# Reading the interface between a minibinder and Csl4

Our target is the exosome complex component Csl4 from Pyrobaculum, possibly a single domain of it: MKKAVVTPGEVVAYAEEFETKGAVYNTGYEYRAATLGIAAYDPKTHTAVVKPTRKPPIPQPGTVVYCQVTSKGRRAYQLRCFAVEEGRSPADMKYTITGVLPHFFSDGELGIGDYIRAKVVSTYGPPIIVSIRGPTYGAVLSRCPKCGTVLKRRGMTLNCPNCSTEVKRKLAVGYYTG

We start from this 66-residue minibinder: DDEEEEELEELIDEQVEIASEYFEEDLREEFPDYENENKEYLDKLFKELLKKYRKDKRKELRALMQ

Modelled complex:
């Protein structure tokens, strides 16, 4: 069985010669890879399969996701994404996925450990890229950096009920109220 | 400019690092019984995957930064 790395839009097989499975799409004459992955060809069965390099399902761009900030890099936050918004409520993803929030898509401060509501911008390869630009995105639950107590919303800022510390975060709609 | 290019390269490096862990896992899943004589082939495949990923990621991030 022959295997090759493929990128999105790359020709995988011609429709006259192969049937295909997995992350492919048909242009009428050609099957093309829908994602970055590994193509496997079996000339005996005339089958080509593209296995993506990440496990589906992946949220589509424009989808609202819920993530936790796992680290702060120089140019982006790293995230663990665990739920998508379906209708009015979050729905857990079957698998968590790694996301990144480039600082140019962040219009306010976040902290490590924050839970955030964000919009998916790109699903090309791991990680996914998200944005918190806009009035409804941002932190939905944050903890005090000093003591770990859940911060309470006080207008446009957060306050630690234990330390009385004021903490500045970009807040989402529906920030935790208790 | 130099600051924007530095930002781009740092974002690419960070995402390549994340992706390399996923790609390694995928390759081990696809080839679960790494053979000694095939290790060099698998290493080459991994390097090829990262090279294609980096090239495509550069294009993507440039578009998003505009």
């Amino acid at each position: 069985m022959k295997k090759a790395v493929v990128t999105p839009g790359e020709v995988v097989a011609y429709a006259e010669e192969f049937e295909t499975k997995g992350a492919v799409y048909n242009t009428g004459y050609e099957y093309r890879a829908a994602t970055l992955g590994i193509a496997a060809y079996d000339p005996k069965t005339h089958t080509a399969v593209v296995k993506p390099t990440r496990k589906p399902p992946i949220p589509q761009p424009g989808t609202v996701v819920y993530c936790q900030v796992t680290s702060k890099g120089r140019r982006a936050y790293q995230l663990r994404c665990f739920a998508v918004e379906e209708g009015r409520s979050p729905a857990d993803m079957k698998y968590t996925i790694t996301g990144v929030l480039p600082h140019f898509f962040s219009d306010g401060e976040l902290g490590i450990g924050d839970y955030i509501r964000a919009k998916v911008v790109s699903t090309y390869g791991p990680p996914i890229i998200v944005s918190i630009r806009g009035p409804t995105y941002g932190a939905v639950l944050s903890r005090c950096p000093k003591c770990g107590t859940v911060l309470k919303r006080r207008g446009m800022t957060l306050n630690c009920p234990n330390c009385s510390t004021e903490v500045k975060r970009k807040l989402a709609v529906g920030y935790y109220t208790g | 400019d130099d600051e924007e290019e530095e930002e781009l390269e740092e974002l690419i490096d960070e995402q390549v690092e994340i992706a390399s862990e996923y790609f390694e896992e995928d390759l081990r899943e696809e080839f679960p019984d790494y053979e000694n004589e095939n290790k060099e082939y698998l290493d080459k495949l991994f390097k090829e995957l990262l090279k294609k990923y980096r090239k495509d990621k550069r294009k993507e991030l440039r578009a998003l930064m505009q």

The binder lays two helices across the target's strands and loops. Helix 1 runs past the target's Arg74, Arg75, Thr98 and Pro126, while helix 2 meets Val5, Leu36, Tyr124 and Phe104. We mutate the binder and compare each mutant with the parent sequence, the best design so far. All structures and binding effects here are predictions, and they could be mistaken.

## 1. E60Y

Our model estimates that E60Y greatly diminishes binding. The binder's Glu60, in helix 2, hydrogen-bonds to the target's Ser122 and lies against Tyr124. With tyrosine we get no reliable pose, perhaps because a bulky ring cannot stand in for the carboxylate. We keep the parent sequence.

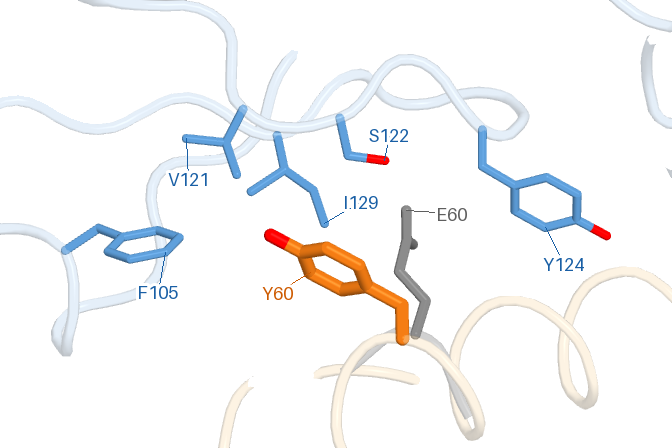
E60Y overlaid on the parent's pose near Ser122 and Tyr124, with the old side chain gray, the new one orange and target residues blue. These views use one predicted model apiece and draw its polar contacts as dashes; only those that persist from model to model count as bonds in the text.

## 2. Y22R

In the Y22R mutant, the predicted interaction with the target is much weaker. Tyr22, in helix 1, hydrogen-bonds to the target's Thr98, including its backbone, and packs against Thr98 and Pro126. Flexible, charged arginine probably cannot reproduce that arrangement, and no dependable pose emerges.

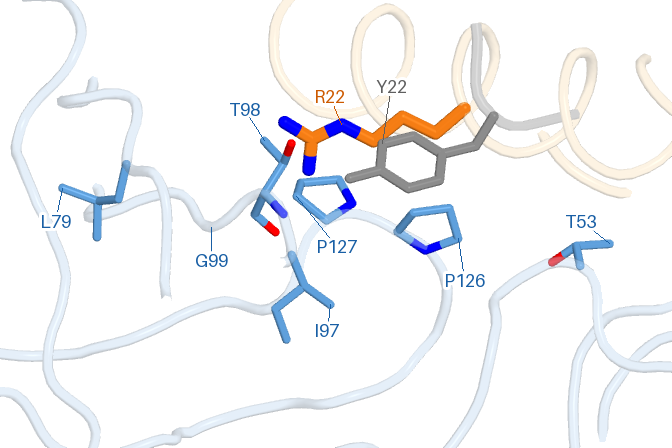
Y22R on the parent's pose, near the target's Thr98 and Pro126.

## 3. A19S and L45I

The A19S, L45I mutant is predicted to lose substantial affinity. Ala19 in helix 1 only grazes the target's Pro126, while Leu45 in helix 2 rests on Val5. Both replacements favor helices less, but without a trustworthy pose we cannot say which matters.

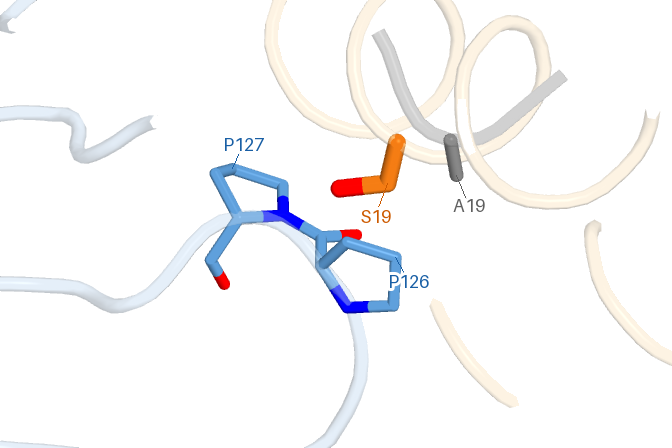
A19S on the parent's pose, beside the target's Pro126 and Pro127.

## 4. Y22W

We estimate that Y22W sharply reduces binding, and its placement is uncertain. Tryptophan is aromatic, but it is larger than tyrosine and lacks the hydroxyl. A ring alone seems insufficient beside the target's Thr98.

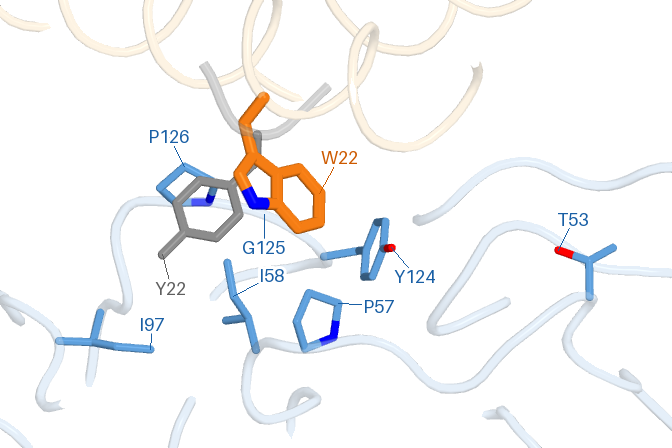
Y22W with the target's Thr53, Ile97 and Pro126.

## 5. E3L

With E3L, the modelled interaction is severely weakened, and no convincing pose appears. Glu3, at the start of helix 1, hardly reaches the target's Arg75, so the contacts do not explain this loss.

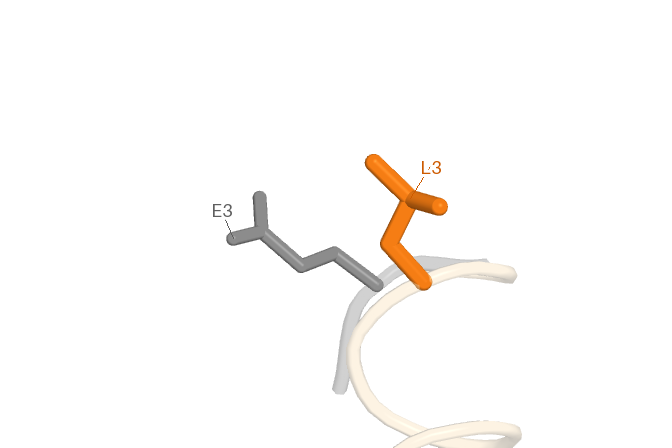
E3L on the parent's pose, with no target residue close enough to draw.

## 6. Y41F and D56I

The Y41F, D56I mutant gains predicted affinity and becomes our parent sequence. Both positions are in helix 2. Phe41, like the tyrosine before it, just brushes the target's Lys3. Asp56 hydrogen-bonds to the target's Tyr124 and packs against it; isoleucine gives up the bond, keeps the packing and also reaches Thr7 and Pro8.

The binder's Glu60 now bonds to the backbone of Thr123 and Tyr124, though some helix 1 contacts disappear, including Glu30's salt bridge to Lys3. Wider nonpolar packing is a plausible explanation, but we cannot credit either mutation alone.

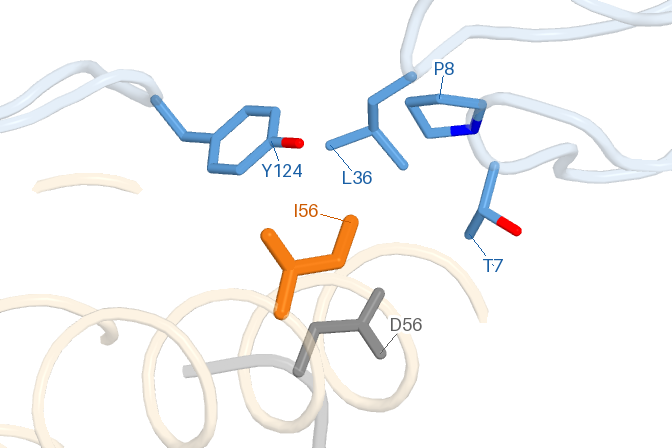
D56I among the target's Thr7, Pro8, Leu36 and Tyr124.

## 7. E10K and E60D

Our model estimates that E10K with E60D greatly diminishes binding, leaving no reliable pose. The binder's Glu10, in helix 1, forms salt bridges with the target's Arg74 and Arg75, which lysine should repel. Aspartate at 60 may be too short to reach the backbone of Thr123 and Tyr124. Either could be responsible.

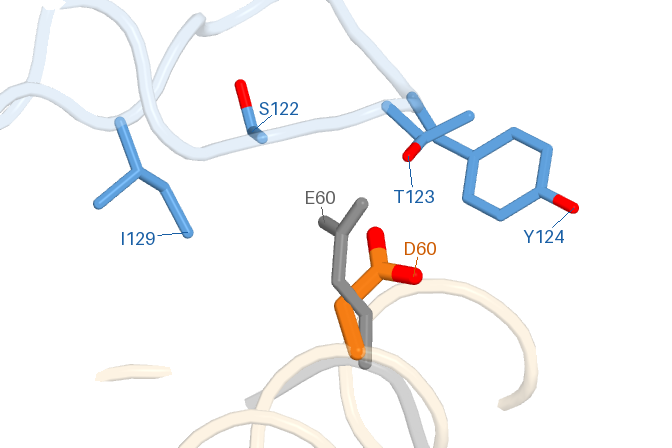
E60D on the parent's pose, near the target's Ser122, Thr123 and Tyr124.

## 8. Y22I

In the Y22I mutant, the computed interaction is far weaker. Isoleucine still touches the target's Pro126, but loses the hydrogen bonds to Thr98 and the packing on Thr98 and Arg54. Contacts also shift along helix 1. Nonpolar contact with the proline apparently cannot replace what tyrosine supplies.

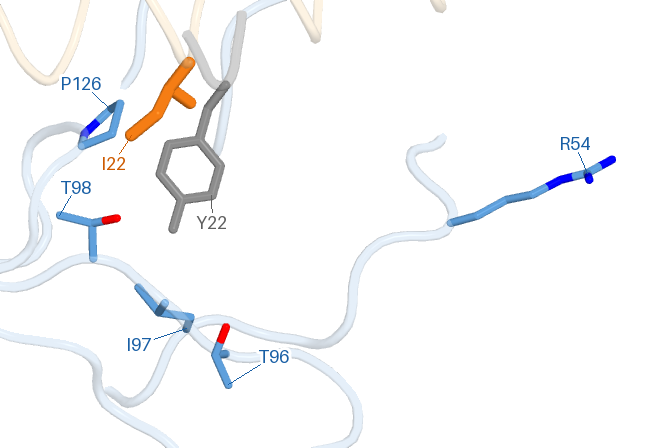
Y22I near the target's Arg54, Thr98 and Pro126.

## 9. Y22Q and E29Y

The Y22Q, E29Y mutant is expected to lose much of its affinity, and its pose is unresolved. Glu29, in helix 1, has no lasting target contact. Glutamine at 22 can hydrogen-bond but lacks tyrosine's ring and reach. Earlier mutants make position 22 our suspect, though this pair cannot settle it.

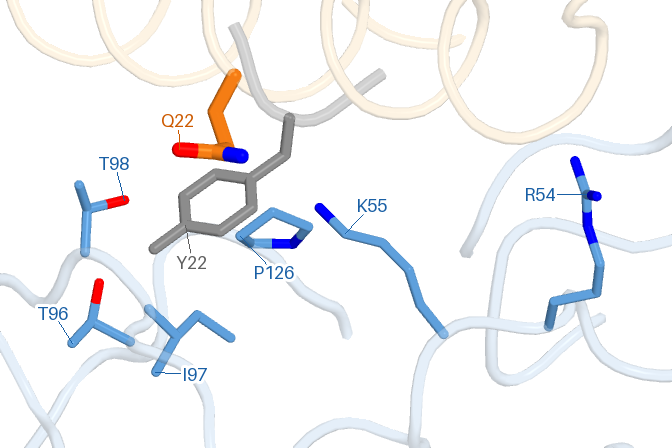
Y22Q near the target's Arg54, Thr98 and Pro126.

## 10. A19L and E60K

We estimate that A19L with E60K cuts binding sharply, with no dependable pose. Leucine may crowd the target's Pro126 and Pro127, which Ala19 skims. Lysine at 60 cannot accept hydrogen bonds from the target's backbone as glutamate can. We cannot separate the two effects.

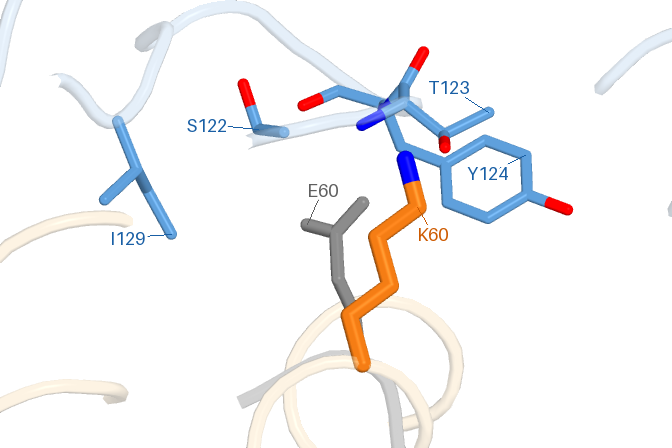
E60K on the parent's pose, near the target's Ser122, Thr123 and Tyr124.

## 11. L45Y and Y53E

With L45Y and Y53E, the predicted interaction is greatly weakened. In the parent sequence, Leu45 rests on the target's Val5, while Tyr53, also in helix 2, packs against Leu36 and Gly125 and bonds to Pro126's backbone.

The mutant docks differently. Tyr45 meets the target's Phe82, Pro90 and Asp92, and Glu53 meets Tyr115 and forms a salt bridge with Arg143. These new contacts apparently fail to make up for the original site.

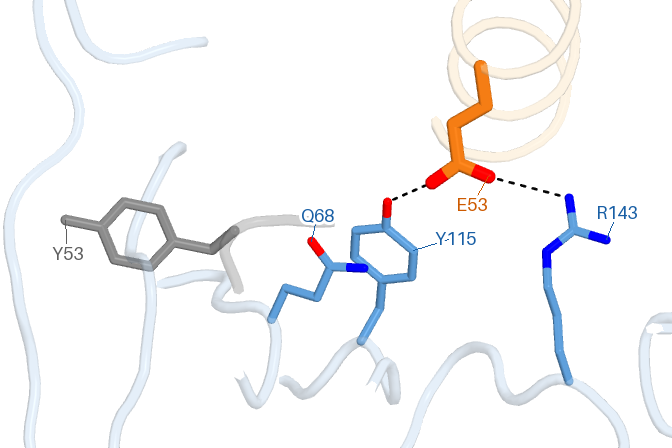
Y53E, with the old binder laid onto the new pose, near the target's Gln68, Tyr115 and Arg143.

## 12. L49F and K52F

The L49F, K52F mutant suffers a large predicted loss of affinity and has no credible pose. In helix 2, Leu49 fits against the target's Val5, Leu36 and Thr53. Lys52 bonds to Val5's backbone and forms a salt bridge with the target's Glu10. Two phenylalanines may overfill this area, and the one at 52 can make neither polar contact.

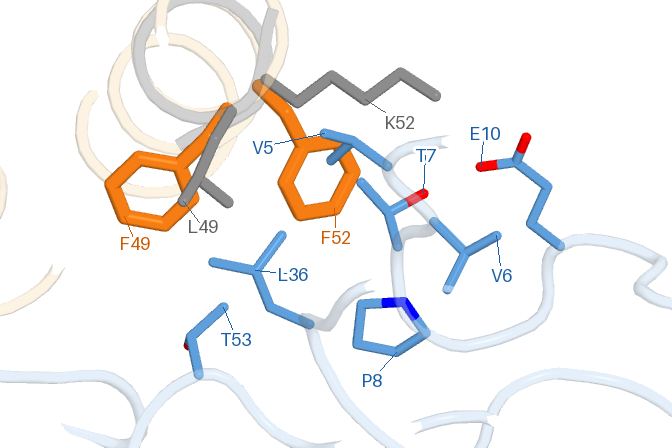
L49F and K52F on the parent's pose, near the target's Val5, Thr7, Glu10 and Leu36.

## 13. I56L

Our model estimates that I56L leaves binding about the same. Leucine keeps the packing against the target's Pro8 and Tyr124 but loses Thr7, suggesting some freedom in this nonpolar side chain's shape. With no clear gain, we retain Ile56.

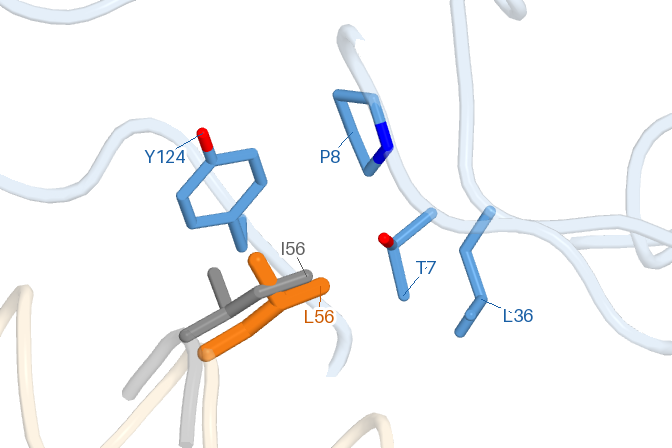
I56L among the target's Thr7, Pro8, Leu36 and Tyr124.

## 14. E30Q

In the E30Q mutant, the predicted interaction is strengthened, and we carry this mutation forward. At the end of helix 1, glutamine lies against the target's Lys51 as glutamate does, but without the salt bridge. Elsewhere, the binder's Leu11 regains Phe104 and Leu64 reaches Ile129, while Glu14 loses its bond to Gln78. The local contacts do not explain the gain, though a small resettling of the helices might.

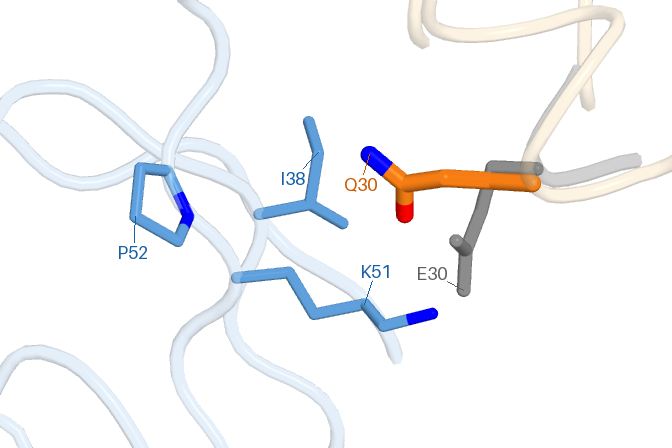
E30Q beside the target's Ile38, Lys51 and Pro52.

## 15. Y22M

The Y22M mutant is computed to lose a great deal of affinity. Methionine keeps contact with the target's Pro126 but drops both hydrogen bonds to Thr98, and new contacts from the binder's Asp26 and Phe31 do not compensate. Every replacement tried here is consistent with a need for tyrosine's ring and hydroxyl together.

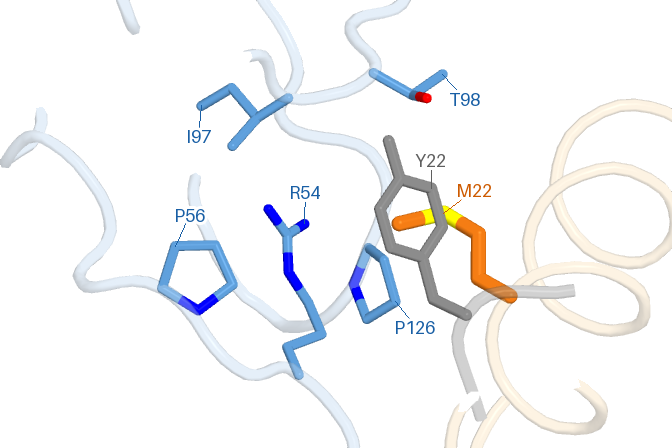
Y22M near the target's Arg54, Thr98 and Pro126.

## 16. A19M and L49I

We estimate that A19M with L49I strongly diminishes binding, again without a reliable pose. Methionine adds bulk beside the target's Pro126 and Pro127, and isoleucine moves a branch in the side chain resting on Val5 and Leu36. Either might spoil a close fit, so the parent sequence stands.

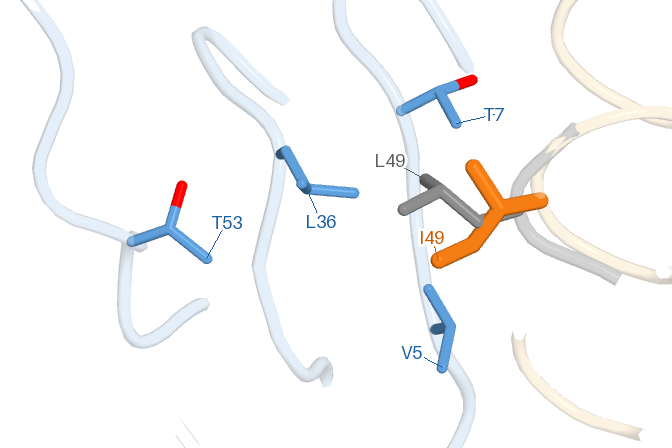
L49I on the parent's pose, near the target's Val5, Thr7, Leu36 and Thr53.

## What this target wants

Our best design is mutant 14, carrying E30Q, Y41F and D56I: DDEEEEELEELIDEQVEIASEYFEEDLREQFPDYENENKEFLDKLFKELLKKYRKIKRKELRALMQ

It is predicted to bind far better than the starting design, and its interface is modelled with confidence.

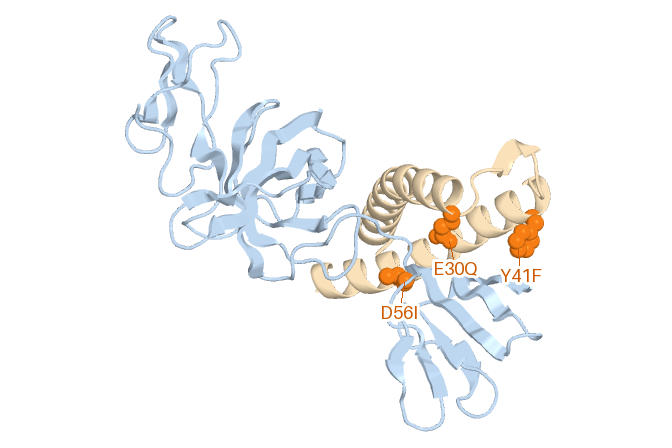
The final complex, with the target pale blue, the binder pale orange and side chains that differ from the start as orange spheres.

On helix 1, the predictions favor tyrosine at 22, bonding to the target's Thr98 and packing against Pro126. They also favor neutral glutamine over glutamate at 30. The final model pairs the binder's acidic Glu6 and Glu10 with the target's Arg74 and Arg75 patch.

On helix 2, they favor leucines at 45 and 49 over the target's Val5, lysine at 52 facing its Glu10, and tyrosine at 53 against Leu36 and Gly125. Position 56 suits isoleucine or leucine beside Tyr124, and position 60 suits glutamate bonding to that loop. The binder's Leu11, Leu64 and Met65 add nonpolar packing around the target's Phe104 and Phe105, though we never vary them.

The predictions argue against replacing the binder's Tyr22 or Glu60, or putting leucine in place of Glu3. They also caution against enlarging Ala19, reversing the charge at 10, or reshaping 45, 49, 52 and 53, although that evidence comes only from paired mutations.